# Substitutions in a minibinder against a CheY-type response regulator

The target is a two-component response regulator of the CheY subfamily, from Cyanophyceae.

Target sequence: MSHKQILIVDDDDTVRATVEFSLEVTTNWKILTACSGKEGLSLAQSKSPDLIILDVMMPVLDGIEVLQQLRTNISTQKIPVIFLTAKTLTQEQQKLKNLGVQGIISKPFDAINLEKQICLLLDW

Starting minibinder, 93 residues: SLPLRITMEEDPDVPGRTFTAYVQPEDAPFSLDENNPDLLMQLRLIRTVDDDGNPLVEIYFYDADGNFLERETVLQRDARRAILRGMDRYVNQ

Here is the predicted structure of the unmutated complex.
Amino acid sequence: MSHKQILIVDDDDTVRATVEFSLEVTTNWKILTACSGKEGLSLAQSKSPDLIILDVMMPVLDGIEVLQQLRTNISTQKIPVIFLTAKTLTQEQQKLKNLGVQGIISKPFDAINLEKQICLLLDW
Amino acid sequence: SLPLRITMEEDPDVPGRTFTAYVQPEDAPFSLDENNPDLLMQLRLIRTVDDDGNPLVEIYFYDADGNFLERETVLQRDARRAILRGMDRYVNQ
Repeated sequence: MSHKQILIVDDDDTVRATVEFSLEVTTNWKILTACSGKEGLSLAQSKSPDLIILDVMMPVLDGIEVLQQLRTNISTQKIPVIFLTAKTLTQEQQKLKNLGVQGIISKPFDAINLEKQICLLLDW
Repeated sequence: SLPLRITMEEDPDVPGRTFTAYVQPEDAPFSLDENNPDLLMQLRLIRTVDDDGNPLVEIYFYDADGNFLERETVLQRDARRAILRGMDRYVNQ
């Protein structure tokens, strides 16, 4: 099992804790968390994670704005991003996919299989 | 064996420490509701540490009606295997 560093960006404390714990019990990955888009951008730059799991709907600086800023910064522009979203409509999800992310994970998610879903999306 | 899904939620009274997990068939709609008619089992998962500071998980297994079945404490790195073993014992038997 590869040693990876994952950054989770979500302003919902419960969702963030659940994603973190799900990965902690299924992997040996190092999990970093951010409770805002601003904190997420700072950690992405300082820690250079192997993946960012990014909530779409956040106050002040939403996930789409965070993605845009990640892509304009040379130190973070190549970090893979997976959106975490409650949006279920195919057209809305396709719009998110067109932004150049590696995938989308729906909320709620399958906690025991989350690692497998991530690895499939990233070809890990 | 039946493909299974687990959804989890954090206990808001014990942030970062206690989680409730709901076991259901993989093809059933997602639910975080203990009254889910597709519910097969419930788990309570508690983060803790041993005297040397090694991360542990206490795992409480309950049937679909909430009756206690078993408690197991494992190293955190062994938790997935322990959860799957308990699910196999009480659901896929």

The site includes a helical stretch of the target running from Asp13 and Thr14 past Phe21 to Glu24, Val25 and Thr26. Alongside it, a loop carrying Pro108, Phe109 and Asp110 leads into another helix at Ala111 and Ile112.

All structures and changes in binding here are predicted, not measured. Each candidate is built on the current lead, initially the starting design, and compared with it. Substitutions carry forward only when a candidate takes the lead.

## Phenylalanine 30 to lysine

What is the expected effect of lysine at position 30?

Result: Probably unchanged binding. The binder's Phe30, in a loop, rests against target Pro108, Phe109 and Asp110. Lysine keeps only Pro108 but hydrogen-bonds to its backbone, and binder Leu32 gains contact there too. The gains may offset the losses.

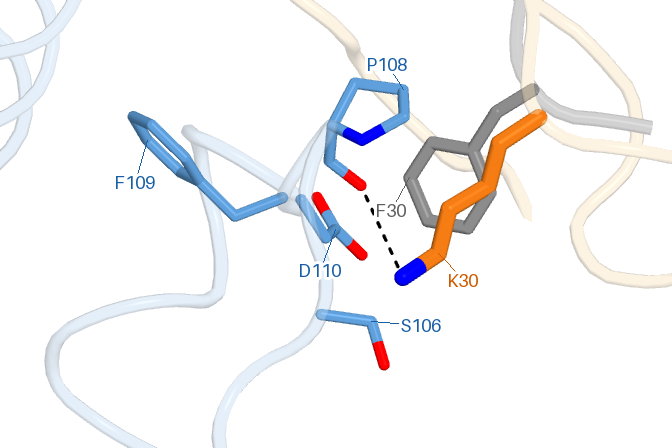
Phenylalanine 30 (gray) to lysine (orange), with target Pro108, Phe109 and Asp110 in blue. Here and below, any dashes link polar atoms that lie close in one sampled model; the text counts only contacts that most of the models share.

## Phenylalanine 19 to threonine, glutamine 76 to tyrosine

Does this pair favor binding or disfavor it?

Result: It is predicted to disfavor it. On the binder's second strand, Phe19 covers target Ala17 and Phe21, while threonine reaches only Phe21. In the binder's helix, Tyr76 keeps glutamine's contact with target Glu24 and adds Phe21, but binder Arg47 loses its salt bridge to Glu24. Either substitution could be responsible.

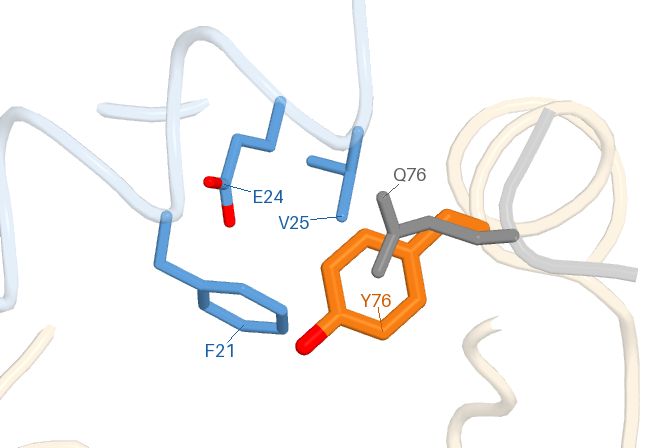
Glutamine 76 to tyrosine, with target Phe21, Glu24 and Val25.

## Arginine 80 to tyrosine

Is tyrosine here enhancing, neutral or detrimental for predicted affinity?

Result: Neutral. The binder's helical Arg80 touches target Thr26 and Ile112, with its positive charge close to that of target Lys116. Tyrosine keeps both contacts and hydrogen-bonds to Lys116, but a backbone hydrogen bond to target Val25 disappears, perhaps cancelling the benefit.

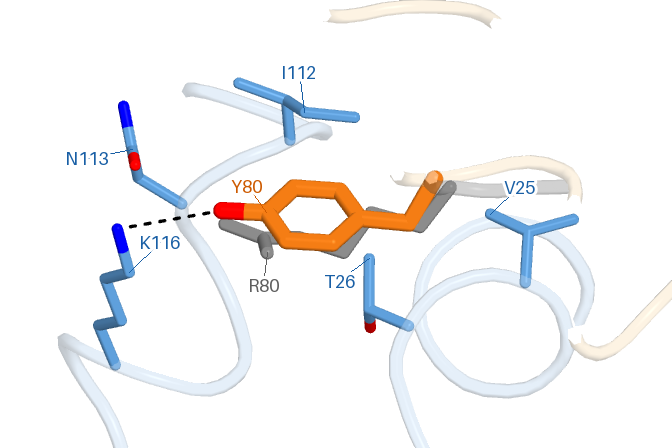
Arginine 80 to tyrosine, with target Val25, Thr26, Ile112 and Lys116.

## Leucine 45 to isoleucine

Is the Ile45 candidate an upgrade or a downgrade?

Result: A predicted downgrade. Both isomers meet target Phe21 from the binder's third strand, so the contacts do not explain the loss. Branching nearer the backbone may fit the ring less well.

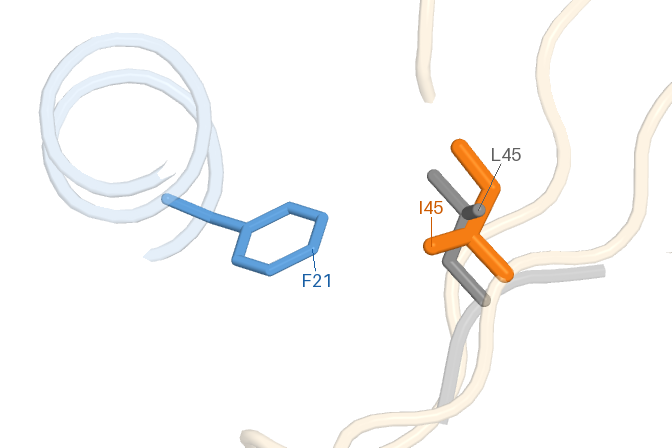
Leucine 45 to isoleucine, with target Phe21.

## Isoleucine 6 to valine, phenylalanine 19 to aspartate

Is this candidate expected to bind worse?

Result: Yes, far worse. In the current lead, first-strand Ile6 makes backbone hydrogen bonds to target Asp110 and Ala111 and touches Ile112. The candidate cannot be placed reliably on the target, so its contacts are unknown. Aspartate would plausibly suit the nonpolar target Ala17 and Phe21 poorly, but its effect cannot be separated from valine's.

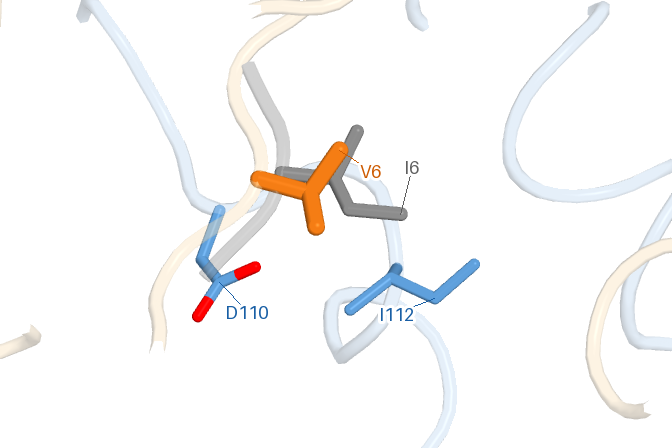
Isoleucine 6 to valine, with target Asp110 and Ile112.

## Glutamate 10 to alanine

Which is predicted to bind more strongly, the Ala10 candidate or the current lead?

Result: The candidate, which takes the lead. On the first strand, Glu10 only grazes target Asp13, Thr14, Ala17 and Thr18. Alanine settles against Thr14 and makes a backbone hydrogen bond to Thr18, while binder Pro15 gains contact with Asp13. A small, uncharged side chain probably lets the strand approach the target helix.

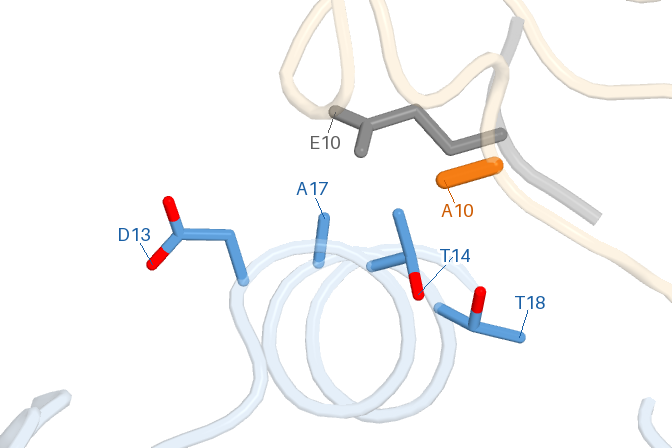
Glutamate 10 to alanine, with target Asp13, Thr14, Ala17 and Thr18.

## Alanine 10 to histidine

What should we expect from histidine in the same place?

Result: Greatly diminished predicted binding. Histidine touches target Thr14 and Ala17, but the hydrogen bond to Thr18 goes, as does binder Pro15's contact with Asp13. The ring seems to prevent the close approach that alanine allows.

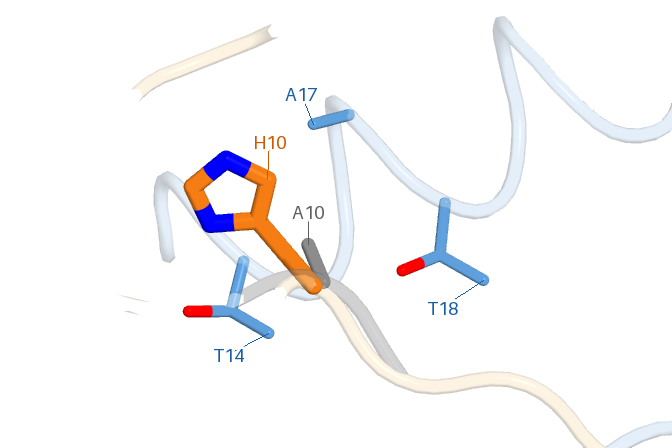
Alanine 10 to histidine, with target Thr14, Ala17 and Thr18.

## Proline 15 to isoleucine

Does isoleucine at position 15 help or hinder modelled binding?

Result: Neither, it seems. Both residues lie against target Asp13 and Thr14 from a binder loop, suggesting that this contact does not depend on proline's ring.

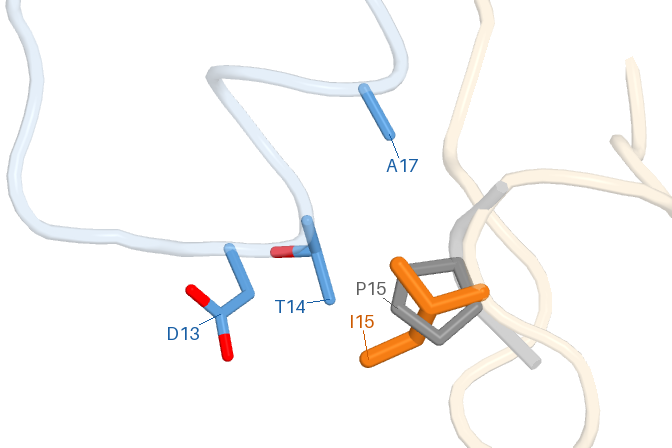
Proline 15 to isoleucine, with target Asp13, Thr14 and Ala17.

## Isoleucine 6 to leucine

How does leucine's effect on computed affinity rate: enhancing, neutral or detrimental?

Result: Enhancing, and Leu6 joins Ala10 in the current lead. Leucine preserves the backbone hydrogen bonds to target Asp110 and Ala111 and the contact with Ile112. The new contact is elsewhere, between binder Leu84 and Ile112, so leucine's shape may help neighboring nonpolar groups fit together.

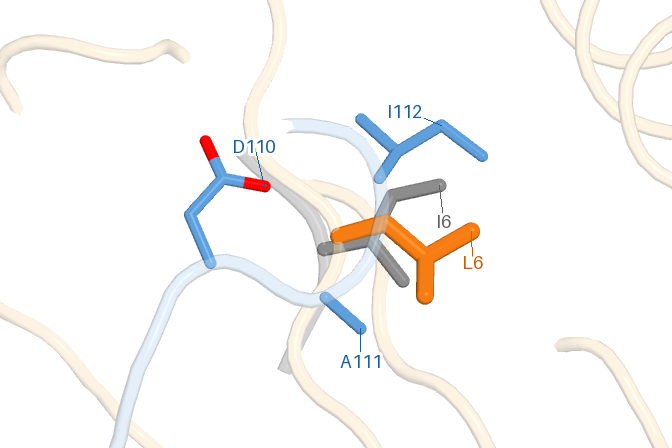
Isoleucine 6 to leucine, with target Asp110, Ala111 and Ile112.

## Valine 57 to phenylalanine

For predicted binding, is Phe57 a step up or down?

Result: A large step down. From the binder's fourth strand, valine touches target Phe21, while phenylalanine also reaches Glu24 and Val25. The extra reach probably comes with crowding, since binder Phe19, Leu45 and Arg47 already surround Phe21.

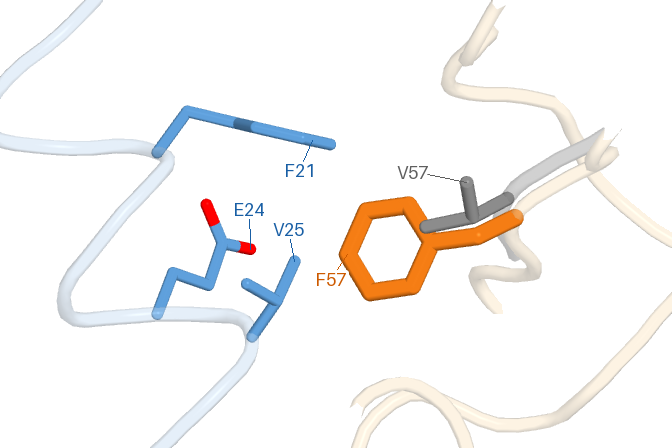
Valine 57 to phenylalanine, with target Phe21, Glu24 and Val25.

## Arginine 5 to lysine, alanine 10 to isoleucine

Will these first-strand substitutions weaken binding?

Result: Yes, according to the prediction. Lys5 touches target Asp110 as arginine does. Ile10 keeps target Thr14 but loses the hydrogen bond to Thr18. Binder Met8 also parts from Thr18, and binder Leu32 from target Pro108. Excess bulk at position 10 would fit the histidine result, though lysine may contribute.

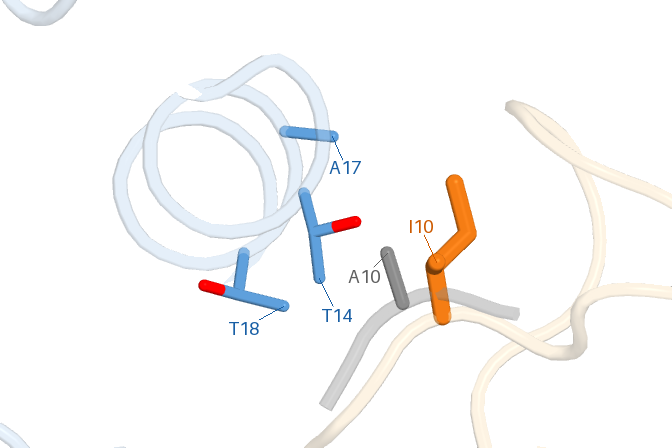
Alanine 10 to isoleucine, with target Thr14, Ala17 and Thr18.

## Arginine 80 to alanine

Between the Ala80 candidate and the current lead, which has stronger modelled binding?

Result: The candidate, so Ala80 is kept. Alanine retains target Thr26 while giving up Ile112 and the backbone hydrogen bond to Val25. Those losses do not explain an improvement. Since tyrosine also removes the charge without a gain, small size may be what helps.

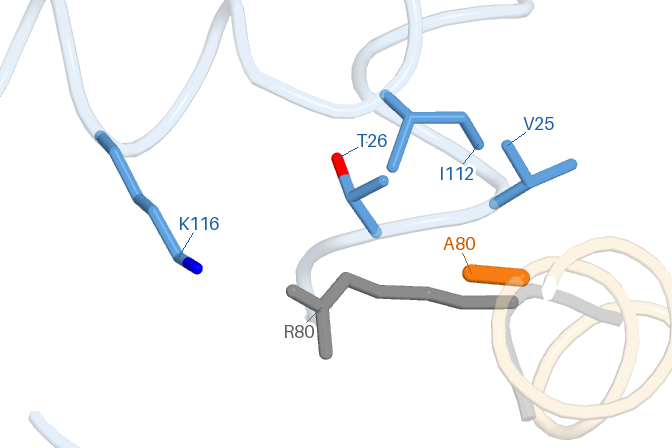
Arginine 80 to alanine, with target Val25, Thr26, Ile112 and Lys116.

## Glutamate 34 to proline

What is proline at position 34 expected to do?

Result: Probably leave binding unchanged. Neither residue in this binder loop makes lasting contact with the target, which may be why losing the charge and stiffening the backbone matter little.

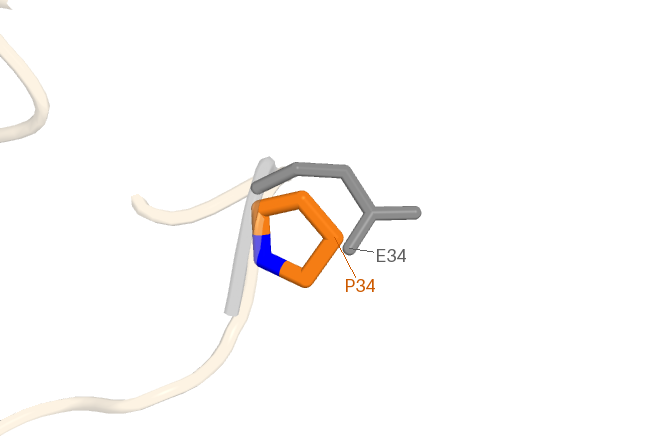
Glutamate 34 to proline, with no target residue near enough to show.

## Leucine 56 to valine

Do the predictions favor or disfavor valine here?

Result: Apparently neither. Although it adjoins Val57 on the binder's fourth strand, position 56 has no consistent target contact with either side chain.

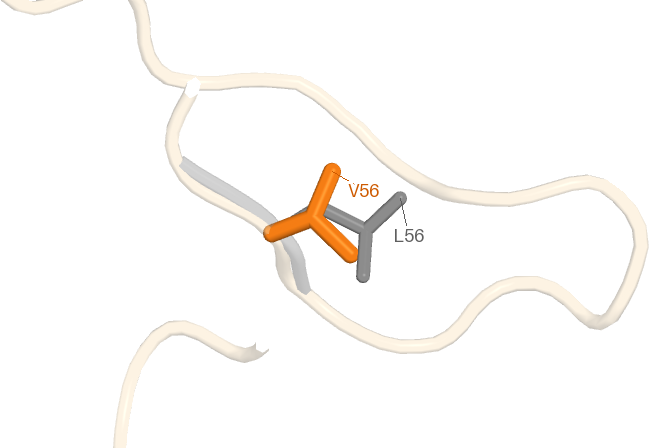
Leucine 56 to valine, with no target residue close enough to draw.

## Phenylalanine 30 to isoleucine

Does Ile30 raise, preserve or lower predicted affinity?

Result: It roughly preserves it. Isoleucine meets target Pro108 and Phe109, just as phenylalanine does in the current lead. Together with the lysine candidate, this suggests that the loop needs no aromatic ring here.

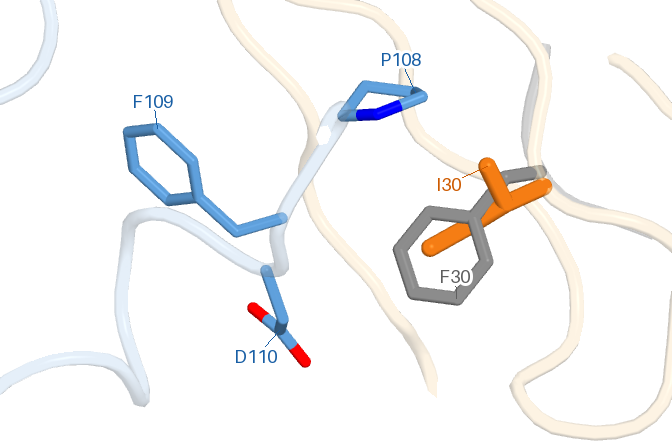
Phenylalanine 30 to isoleucine, with target Pro108, Phe109 and Asp110.

## Arginine 77 to methionine

Is Met77 an upgrade or a downgrade for computed binding?

Result: A sideways move. Neither the charged arginine nor the nonpolar methionine engages the target steadily from this spot on the binder's helix.

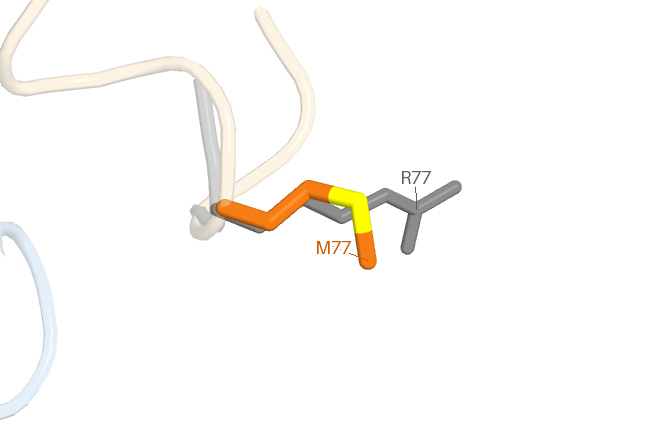
Arginine 77 to methionine, with no target residue within drawing range.

## Methionine 8 to asparagine, alanine 80 to histidine

Is this pair predicted to make binding worse?

Result: Yes, much worse. From the first strand, Met8 spans target Thr18, Phe21, Ser22 and Ala111. The shorter, polar asparagine offers only a hydrogen bond to Ser22. His80 keeps target Thr26 and adds Ile112, while binder Leu84 loses Ile112. Lost packing at position 8 and added bulk at 80 are both plausible causes.

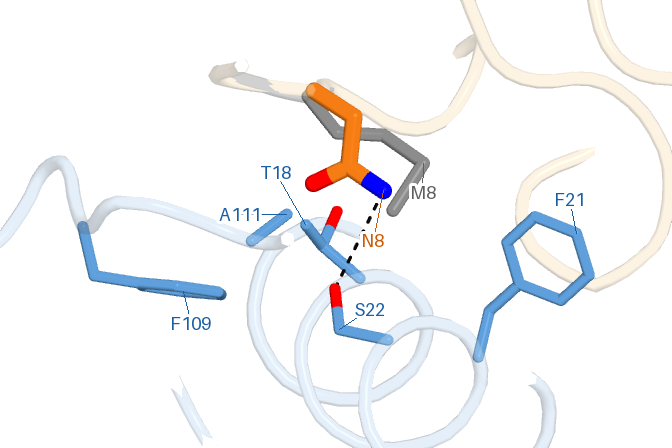
Methionine 8 to asparagine, with target Thr18, Phe21, Ser22 and Ala111.

## Threonine 7 to tyrosine, phenylalanine 30 to proline

How does this candidate rank against the current lead?

Result: It is predicted to bind more strongly, and both substitutions are kept. First-strand Thr7 hardly reaches target Phe109, whereas tyrosine lies across Pro108, Phe109 and Asp110. Pro30 keeps Pro108 but gives up Phe109, and binder Arg5 gains a salt bridge to Asp110. Proline may leave room for tyrosine's ring, though neither substitution is tested alone.

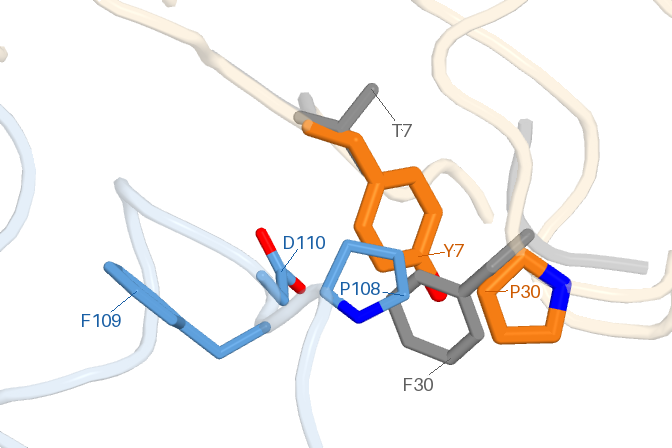
Threonine 7 to tyrosine and phenylalanine 30 to proline, with target Pro108, Phe109 and Asp110.

## The final design

The best design overall carries Leu6, Tyr7, Ala10, Pro30 and Ala80. Its predicted binding is far better than the starting design's, and its interface is modelled with confidence.

Final sequence: SLPLRLYMEADPDVPGRTFTAYVQPEDAPPSLDENNPDLLMQLRLIRTVDDDGNPLVEIYFYDADGNFLERETVLQRDAARAILRGMDRYVNQ

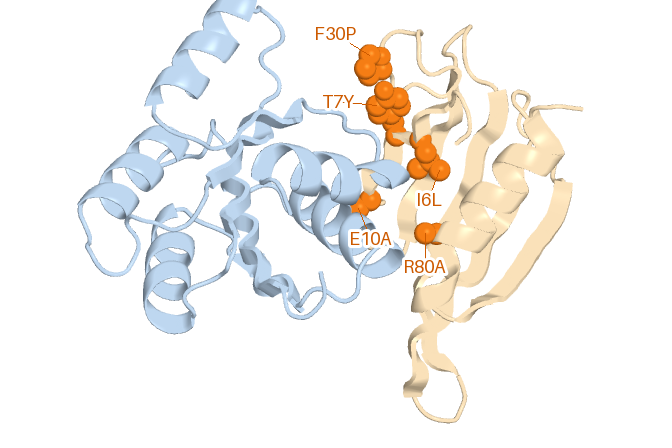
The final complex, with the target pale blue, the binder pale orange and side chains that differ from the start as orange spheres.

## What this target wants from a binder

The predictions favor a first strand lying close to the target, with backbone hydrogen bonds from binder position 6 to target Asp110 and Ala111, and from position 10 to Thr18. Leucine is preferred over isoleucine at 6, and alanine over the larger residues tried at 10.

Around target Phe21, they favor the nonpolar cluster of binder Met8, Phe19, Leu45 and Val57, with Arg47 pairing with target Glu24. Isoleucine at 45 and phenylalanine at 57 are best avoided. Short polar residues at 8 and 19 also look unfavorable, although that evidence comes from paired substitutions.

At the target's Pro108 to Asp110 loop, the favored arrangement is binder Tyr7 with Pro30, flanked by Arg5 and Leu32, though position 30 tolerates varied side chains. On the binder's helix, the predictions prefer a small Ala80 against target Thr26, with Ala79 against Val25 and nonpolar Ile83 and Leu84 covering Ile112. The substitutions tried away from the interface, at 34, 56 and 77, offer no predicted gain.